The binder covers a mostly helical surface of a tetratricopeptide repeat protein, where arginines and lysines lie among aromatic and aliphatic side chains. It is a nanobody of 123 residues that reaches this surface with its loops CDR1, CDR2 and CDR3. All structures and binding effects here are computed, and none is measured.

Target sequence: MQTDRLHKLLEFLESEPNDEFLQYALATEYLRLNEVDKALQYFENLVANHPNYTGTYYHLGKLYETLQRKDEALKIYQQGMTITRQKRDNHALSELQSAYNQAAGLYDDDDEDY

Starting nanobody: EVKLVESGGGLVQPGGSLRLSCAASGGDFPLAIFGWYRQTPGKQRDLVADIDSNGIPEYGDSVKGRFTISRDNTKNTVYLQMNSLKPEDTAVYYCARLQFIISPGIIGVSNYWGQGTQVTVSS

A model of the two together, with the target as the first chain:
Amino acid sequence: MQTDRLHKLLEFLESEPNDEFLQYALATEYLRLNEVDKALQYFENLVANHPNYTGTYYHLGKLYETLQRKDEALKIYQQGMTITRQKRDNHALSELQSAYNQAAGLYDDDDEDY
Amino acid sequence: EVKLVESGGGLVQPGGSLRLSCAASGGDFPLAIFGWYRQTPGKQRDLVADIDSNGIPEYGDSVKGRFTISRDNTKNTVYLQMNSLKPEDTAVYYCARLQFIISPGIIGVSNYWGQGTQVTVSS
């Protein structure tokens, strides 16, 4: 059975169809429900319509990795790093940098370069 | 690093009220999903309530109408207002922050946990 929260979010979205906070909340609720395709759709809509909403990039990049779409994951992480750097959101930037390095096969520890 | 620190627990009489607080750090608080869980001796942790990034809550059946979860993004704090307390509400209450585990082939959920705060409802 779908949650009361999912139902409320969908009702609120009917009133505010382009609201980035509601789209993000729906995407994460669908992740909780293991509804990957629906979560992906909302995260992709957020990048397209609200590229400055920084919450999108980490989850979308991770979803692309899960779907074996590595090149798309790397591009999304880079876009997210640009936005988070501009907003001086150092925590989100650090998370995106780490995700990028891991997906690209780069390590943050120089001892592992060999 | 994610840190969660609960406060506000204590001893209260039946019918009384308590407000629990959870100070969160080490993450993007406005985007995070938080919850309150409770654990009684000999049982697993049960969901009491959770709240999404948009402030929309969900409650366990035994606390609906008596408990209210809320969040204050300016203070990085999650609250649980507990009214009409009963002896069966006696438990250790844990704040939780939801963490998605997203790996190739696996989508899962795990929580970061606080250390817990004791709530005792007794005459």

Numbering runs sequentially along each chain, without an antibody scheme. Each step mutates the reference, meaning the best design so far, and is compared with it.

## Step 1: positions 31 and 100

After Leu31Val/Phe100Ile, does binding to the target go down?

Yes, predicted binding goes down. In the starting design, Leu31 of CDR1 rests on target Tyr24 and Gly55, while Phe100 of CDR3 lies against target Thr28, Leu31, Arg32 and His59. The variant cannot be placed reliably. Shorter, beta-branched side chains may fill these sites less well, though the two effects cannot be separated.

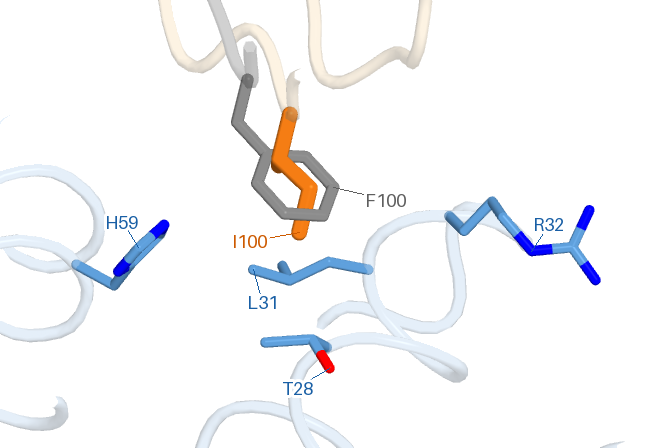
Phe100Ile is shown with the old side chain gray, the new one orange, and target Thr28, Leu31, Arg32 and His59 blue. These views use one predicted model apiece and draw its polar contacts as dashes; the text follows the consensus of the predictions, so the two can differ.

## Step 2: positions 31 and 98

Does Leu31Thr/Leu98Pro compromise recognition of the target?

Yes, predicted recognition is badly compromised. Binder Leu31 normally meets target Tyr24 and Gly55, and Leu98 of CDR3 leans on target Arg32. The new contacts are uncertain. Proline restricts the backbone and lacks an amide hydrogen, so it could distort CDR3, but this pair does not isolate it.

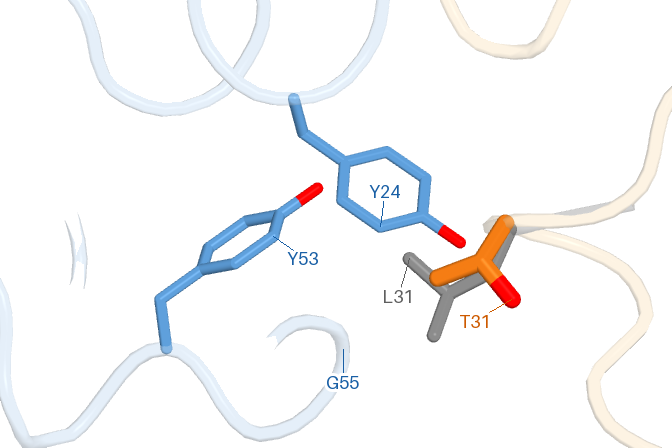
Leu31Thr is overlaid on the reference pose beside target Tyr24, Tyr53 and Gly55.

## Step 3: positions 27 and 50

Would Gly27Glu/Asp50Gly tighten or loosen the grip on the target?

It is predicted to loosen it greatly. Gly27 of CDR1 only grazes target His91, whereas Asp50 of CDR2 forms salt bridges with target Arg5 and Arg32. No dependable pose emerges, but glycine cannot offer those arginines a negative charge, which is a plausible cause.

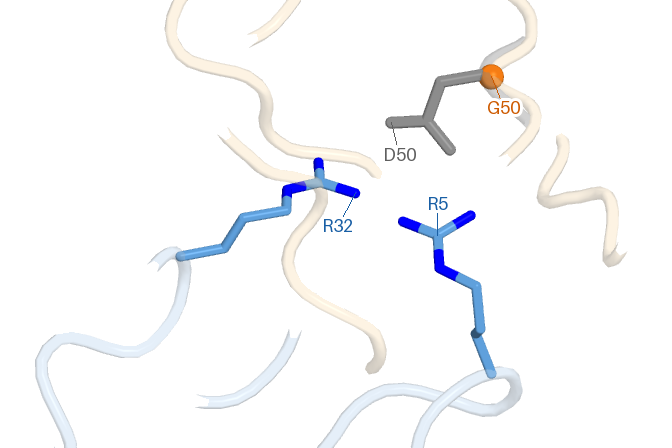
Asp50Gly is overlaid on the reference pose with target Arg5 and Arg32.

## Step 4: positions 53 and 56

If I introduce Ser53Phe/Ile56Gln, does binding go down?

Yes, computed binding drops sharply. In CDR2, Ser53 sits against target Tyr24. Ile56 contacts target Arg5, Lys8, Leu9 and Phe12, and its backbone hydrogen-bonds to that arginine. The variant's placement is unresolved. Glutamine may be too polar for this largely hydrocarbon patch, and phenylalanine too bulky for serine's place.

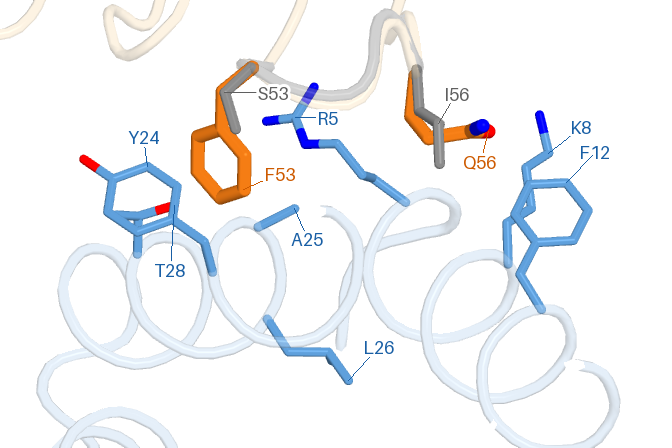
Ser53Phe/Ile56Gln is laid onto the reference pose near target Arg5, Lys8, Phe12 and Tyr24.

## Step 5: positions 27 and 53

Is the Gly27Arg/Ser53Gly variant a poorer binder than the reference?

Yes, it is predicted to be far poorer. The mutations replace the binder glycine that brushes target His91 and the serine against target Tyr24, and leave no trustworthy pose. Losing the serine side chain could cost packing, while arginine could restrict a CDR1 shape that glycine allows.

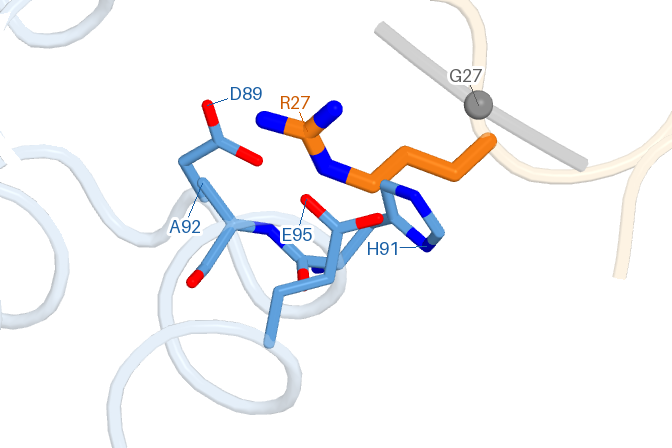
Gly27Arg is overlaid on the reference pose near target Asp89, His91 and Glu95.

## Step 6: positions 52 and 53

Is Asp52Glu/Ser53Arg a gain, a loss or neutral for binding?

It is a large predicted loss. Binder Asp52 lies against target Arg5, and Ser53 against target Tyr24. Both replacements are longer, so this part of CDR2 may become crowded, although the modelled complex is too uncertain to show it. The starting design remains the reference.

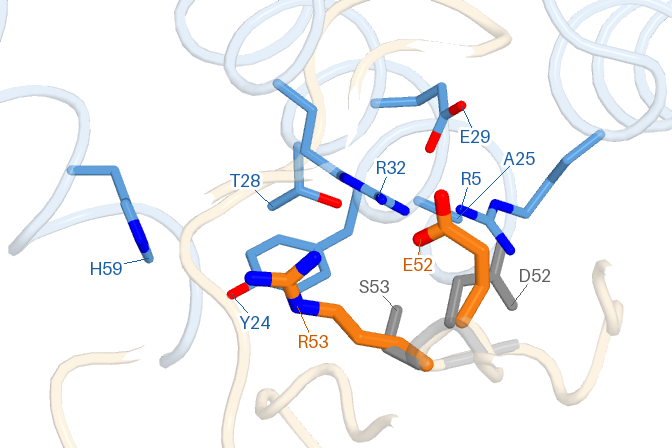
Asp52Glu/Ser53Arg is laid onto the reference pose among target Arg5, Tyr24, Glu29 and Arg32.

## Step 7: positions 106 and 107

After Ile106Ser/Ile107Val, does binding go down?

No, predicted binding goes up, and this variant becomes the reference. In CDR3, Ile106 has no steady target contact, and its serine replacement just brushes target Thr66. Ile107 rests on target Val36 and Thr66, whereas valine meets target Leu31 and Val36. The backbone of binder Gly27 also gains a hydrogen bond to target His91. Smaller side chains may help the loop settle, but the credit belongs to the pair.

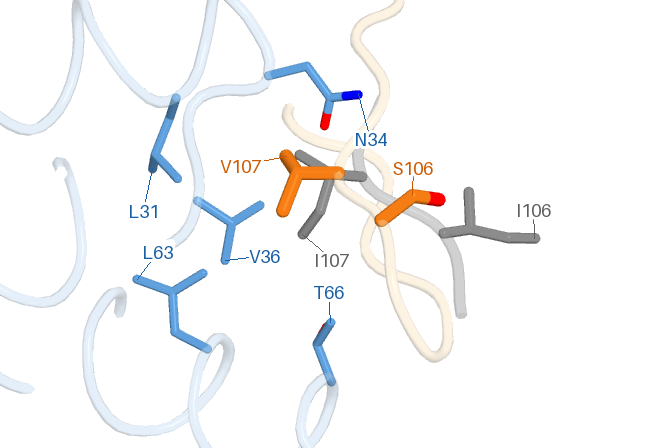
Ile106Ser/Ile107Val is shown with target Leu31, Asn34, Val36 and Thr66.

## Step 8: positions 52 and 58

Does Asp52Tyr/Glu58Asp compromise recognition?

Yes, modelled recognition suffers. In CDR2, Tyr52 keeps the contact with target Arg5, reaches Ala25 and hydrogen-bonds to Glu29 and Arg32. Binder Asp58 stays on Arg5 without glutamate's close approach to the target's acidic Asp4 and Glu29.

However, binder Gly27 and Ile56 lose their backbone hydrogen bonds to the target, and Leu98 leaves target Arg32. Accommodating the pair seems to cost more than its new contacts repay.

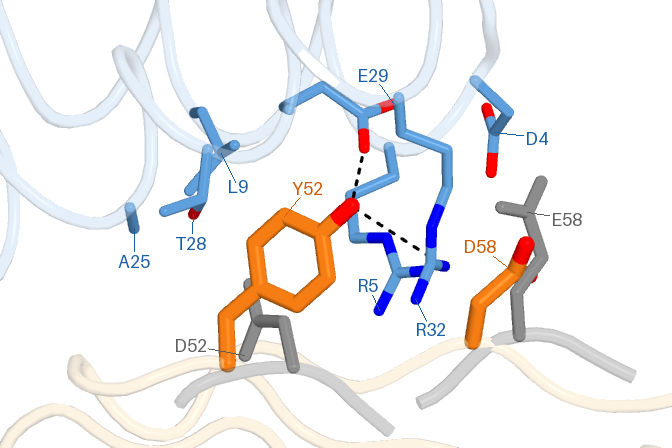
Asp52Tyr/Glu58Asp is shown with target Asp4, Arg5, Glu29 and Arg32.

## Step 9: positions 56 and 102

Would Ile56Asp/Ile102Leu tighten or loosen the grip?

The predicted grip is much looser. In the reference, Ile56 covers the patch around target Leu9 and Phe12, and Ile102 of CDR3 touches target Lys62 and Thr66. The variant has no reliable pose. Burying aspartate against nonpolar groups is probably costly, though leucine's different shape may contribute.

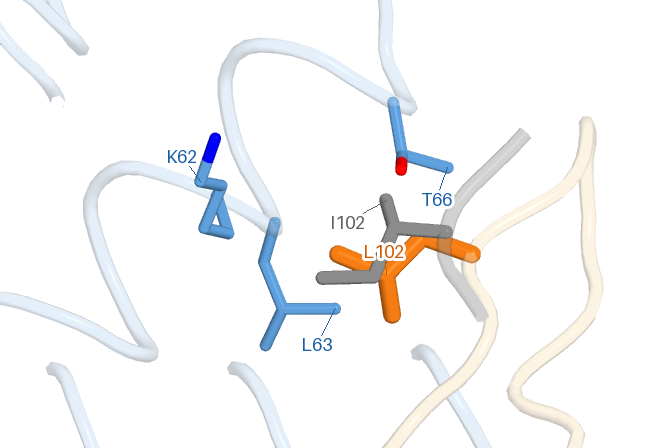
Ile102Leu is overlaid on the reference pose beside target Lys62, Leu63 and Thr66.

## Step 10: positions 104 and 106

If I introduce Pro104Trp/Ser106Leu, does binding go down?

No, computed binding holds about steady, and the reference stays. Pro104 of CDR3 skims target Thr66 and Gln68, while Trp104 hydrogen-bonds to Thr66 through its backbone. Leu106, like the serine, makes only glancing contact. Binder Ile102 gains packing against target Leu31 and Leu63, but Gly27 loses its bond to target His91. These changes may roughly cancel.

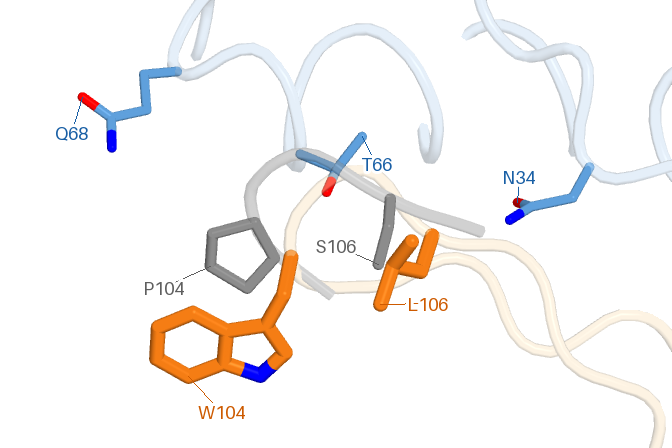
Pro104Trp/Ser106Leu is shown with target Asn34, Thr66 and Gln68.

## Step 11: positions 51 and 107

Is the Ile51Glu/Val107Phe variant a poorer binder than the reference?

Yes, it is expected to be much poorer. Ile51 of CDR2 hardly reaches target Arg5, while Val107 fits against target Leu31 and Val36. With no clear pose, the cause is open: glutamate may disturb the nanobody's own packing, or phenylalanine may overfill valine's site.

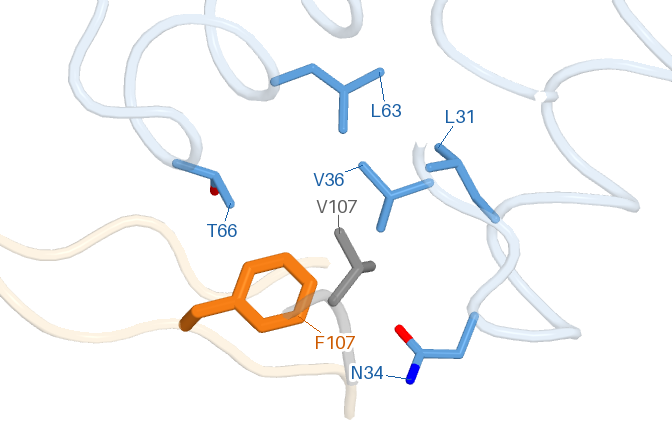
Val107Phe is laid onto the reference pose near target Leu31, Asn34 and Val36.

## Step 12: positions 100 and 103

Does Phe100Val/Ser103Gln count as a gain, a loss or neutral?

It counts as a heavy loss of predicted binding. Binder Phe100 spans target Thr28, Leu31, Arg32 and His59, and the backbone of Ser103 hydrogen-bonds to target Thr66. The replacements cannot be confidently located. Together with step 1, this suggests that a smaller aliphatic group cannot replace the ring, though both steps include another mutation.

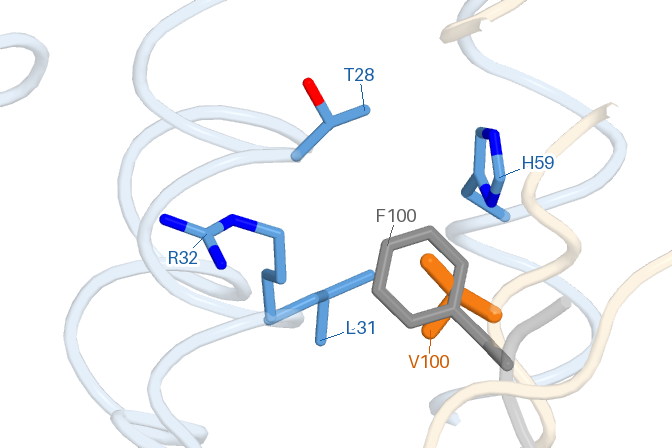
Phe100Val is shown with target Thr28, Leu31, Arg32 and His59.

## Step 13: positions 31 and 54

After Leu31Thr/Asn54Val, does binding go down?

No, predicted binding rises greatly, making this the new reference. Asn54 of CDR2 only skirts target Phe21, Leu22 and Ala25, whereas valine packs against them. Binder Thr31 keeps target Tyr24 but gives up Gly55, and Gly27 loses its hydrogen bond to target His91.

Matching a nonpolar side chain to a nonpolar patch is the likeliest explanation, although valine is not tested alone. Threonine's presence here also points toward proline as the trouble in step 2.

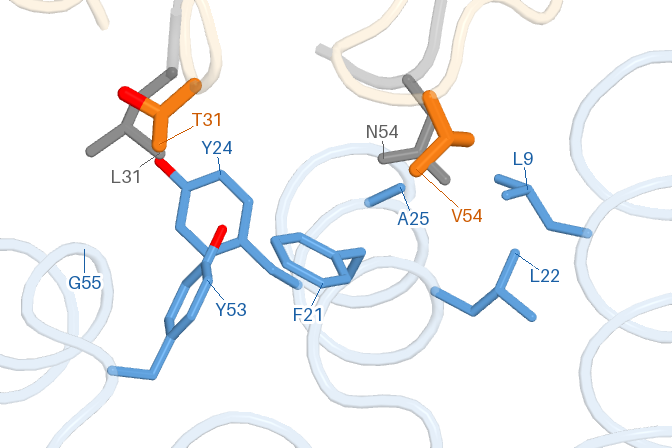
Leu31Thr/Asn54Val is shown with target Phe21, Leu22, Tyr24 and Ala25.

## Step 14: positions 50 and 102

Does Asp50Tyr/Ile102Met compromise recognition?

Yes, predicted recognition suffers severely. Binder Asp50 pairs with target Arg5 and Arg32, and Ile102 now lies against target Lys62, Leu63 and Thr66. The variant's contacts are unresolved. As in step 3, removing the charge between the arginines is a likely cause, with methionine's share unknown.

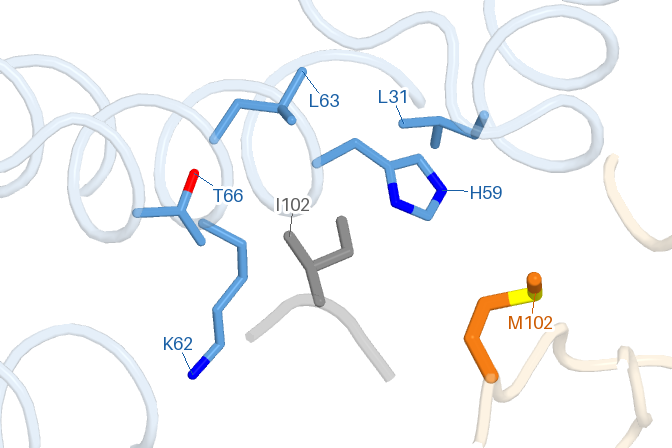
Ile102Met is overlaid on the reference pose near target His59, Lys62, Leu63 and Thr66.

## Step 15: positions 102 and 106

Would Ile102Tyr/Ser106Gly tighten or loosen the grip?

It is predicted to tighten it, and both mutations join the reference. Tyr102 keeps isoleucine's packing against target Lys62 and Leu63, gives up Thr66 and adds a hydrogen bond to His59. Binder Gly106, like serine, scarcely meets the target.

Elsewhere, binder Ile33 gains contact with target Arg32, and the Asp50 backbone bonds to target Arg5, while binder Glu58 loses its salt bridge to that arginine. Tyrosine's ring and hydroxyl may suit this partly polar site, and glycine may ease the loop's fit.

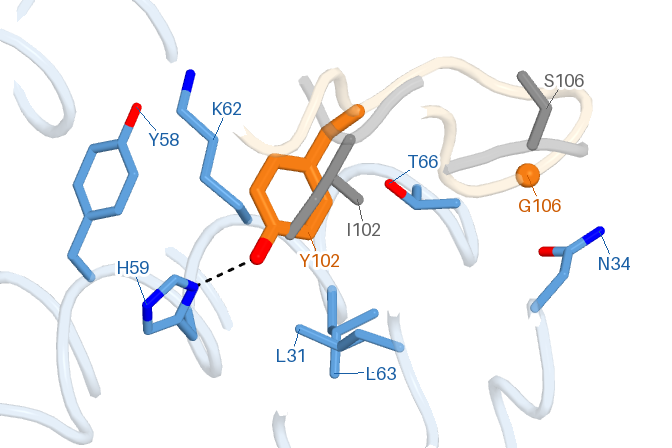
Ile102Tyr/Ser106Gly is shown with target Asn34, His59, Lys62 and Leu63.

## Step 16: positions 51 and 53

If I introduce Ile51Leu/Ser53Arg, does binding go down?

Yes, computed binding falls steeply. Binder position 51 grazes target Arg5 either way. Arg53 extends beyond serine's contact with target Tyr24 to Phe21, Ala25 and Thr28, hydrogen-bonding to the threonine. But the pose shifts, and binder Thr31, Ile33 and Val54 lose target Tyr24, Arg32 and Ala25, respectively. The long arginine probably makes room at its neighbours' expense.

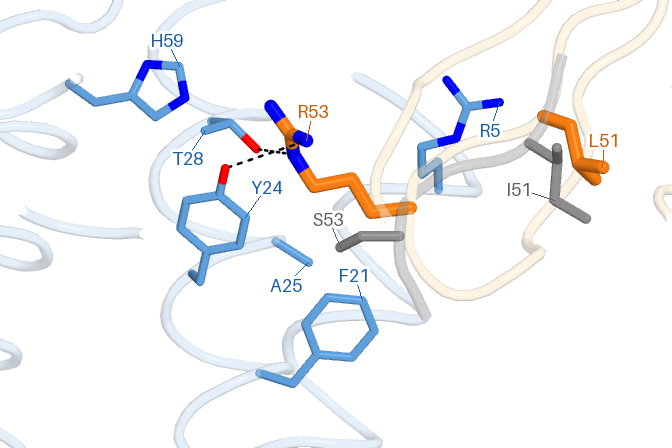
Ile51Leu/Ser53Arg is shown with target Arg5, Phe21, Tyr24 and Thr28.

## Step 17: positions 54 and 98

Is the Val54Asn/Leu98Lys variant a poorer binder than the reference?

Yes, it is predicted to be poorer. Asn54 only brushes target Phe21, Leu22 and Ala25, where valine packs. Lys98 still leans on target Arg32 but brings a like charge, and binder Ile33 and Asp50 lose their packing and salt bridge there, respectively.

Binder Glu58 trades its hydrogen bond to the target Arg5 backbone for salt bridges with Arg5 and Arg32, and binder Lys64 pairs with target Asp4. These gains apparently fail to offset the losses.

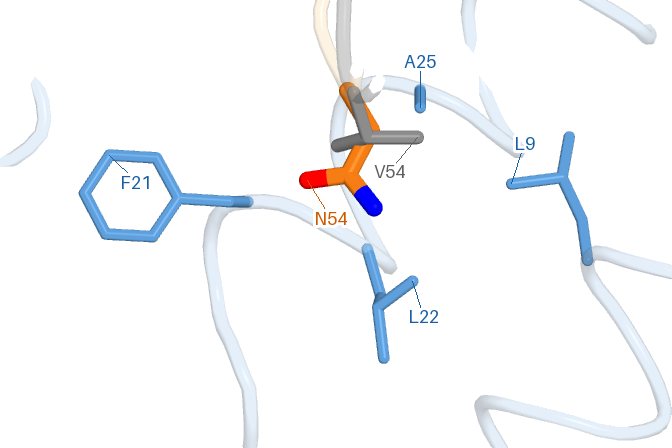
Val54Asn is shown with target Leu9, Phe21, Leu22 and Ala25.

## The resulting design

The best design is that of step 15, predicted to bind far better than the start. It carries Leu31Thr/Asn54Val/Ile102Tyr/Ile106Gly/Ile107Val, and its interface is modelled with confidence.

Final sequence: EVKLVESGGGLVQPGGSLRLSCAASGGDFPTAIFGWYRQTPGKQRDLVADIDSVGIPEYGDSVKGRFTISRDNTKNTVYLQMNSLKPEDTAVYYCARLQFIYSPGGVGVSNYWGQGTQVTVSS

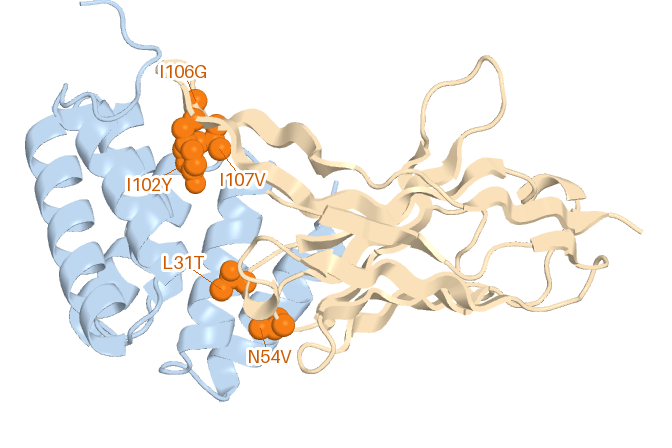
The final complex shows the target in pale blue, the binder in pale orange, and side chains that differ from the start as orange spheres.

## What does this target want from a binder?

Because the mutations come in pairs, preferences at single positions are inferences. In CDR2, the predictions favor Asp50 between target Arg5 and Arg32, supported by Asp52 at Arg5. They also favor a small serine at 53 and nonpolar side chains nearby: Val54 for target Phe21, Leu22 and Ala25, and Ile56 for target Leu9 and Phe12.

In CDR3, they favor Leu98 and an aromatic Phe100 around target Arg32, Tyr102 reaching target His59, and a compact Val107 against target Leu31. Binder positions 104 and 106 appear more tolerant.

The predictions argue against removing the charge at binder position 50, enlarging 52 or 53, making 54 or 56 polar, shrinking 100, or placing proline or lysine at 98. They give little reason to add new contacts when doing so displaces the surrounding ones.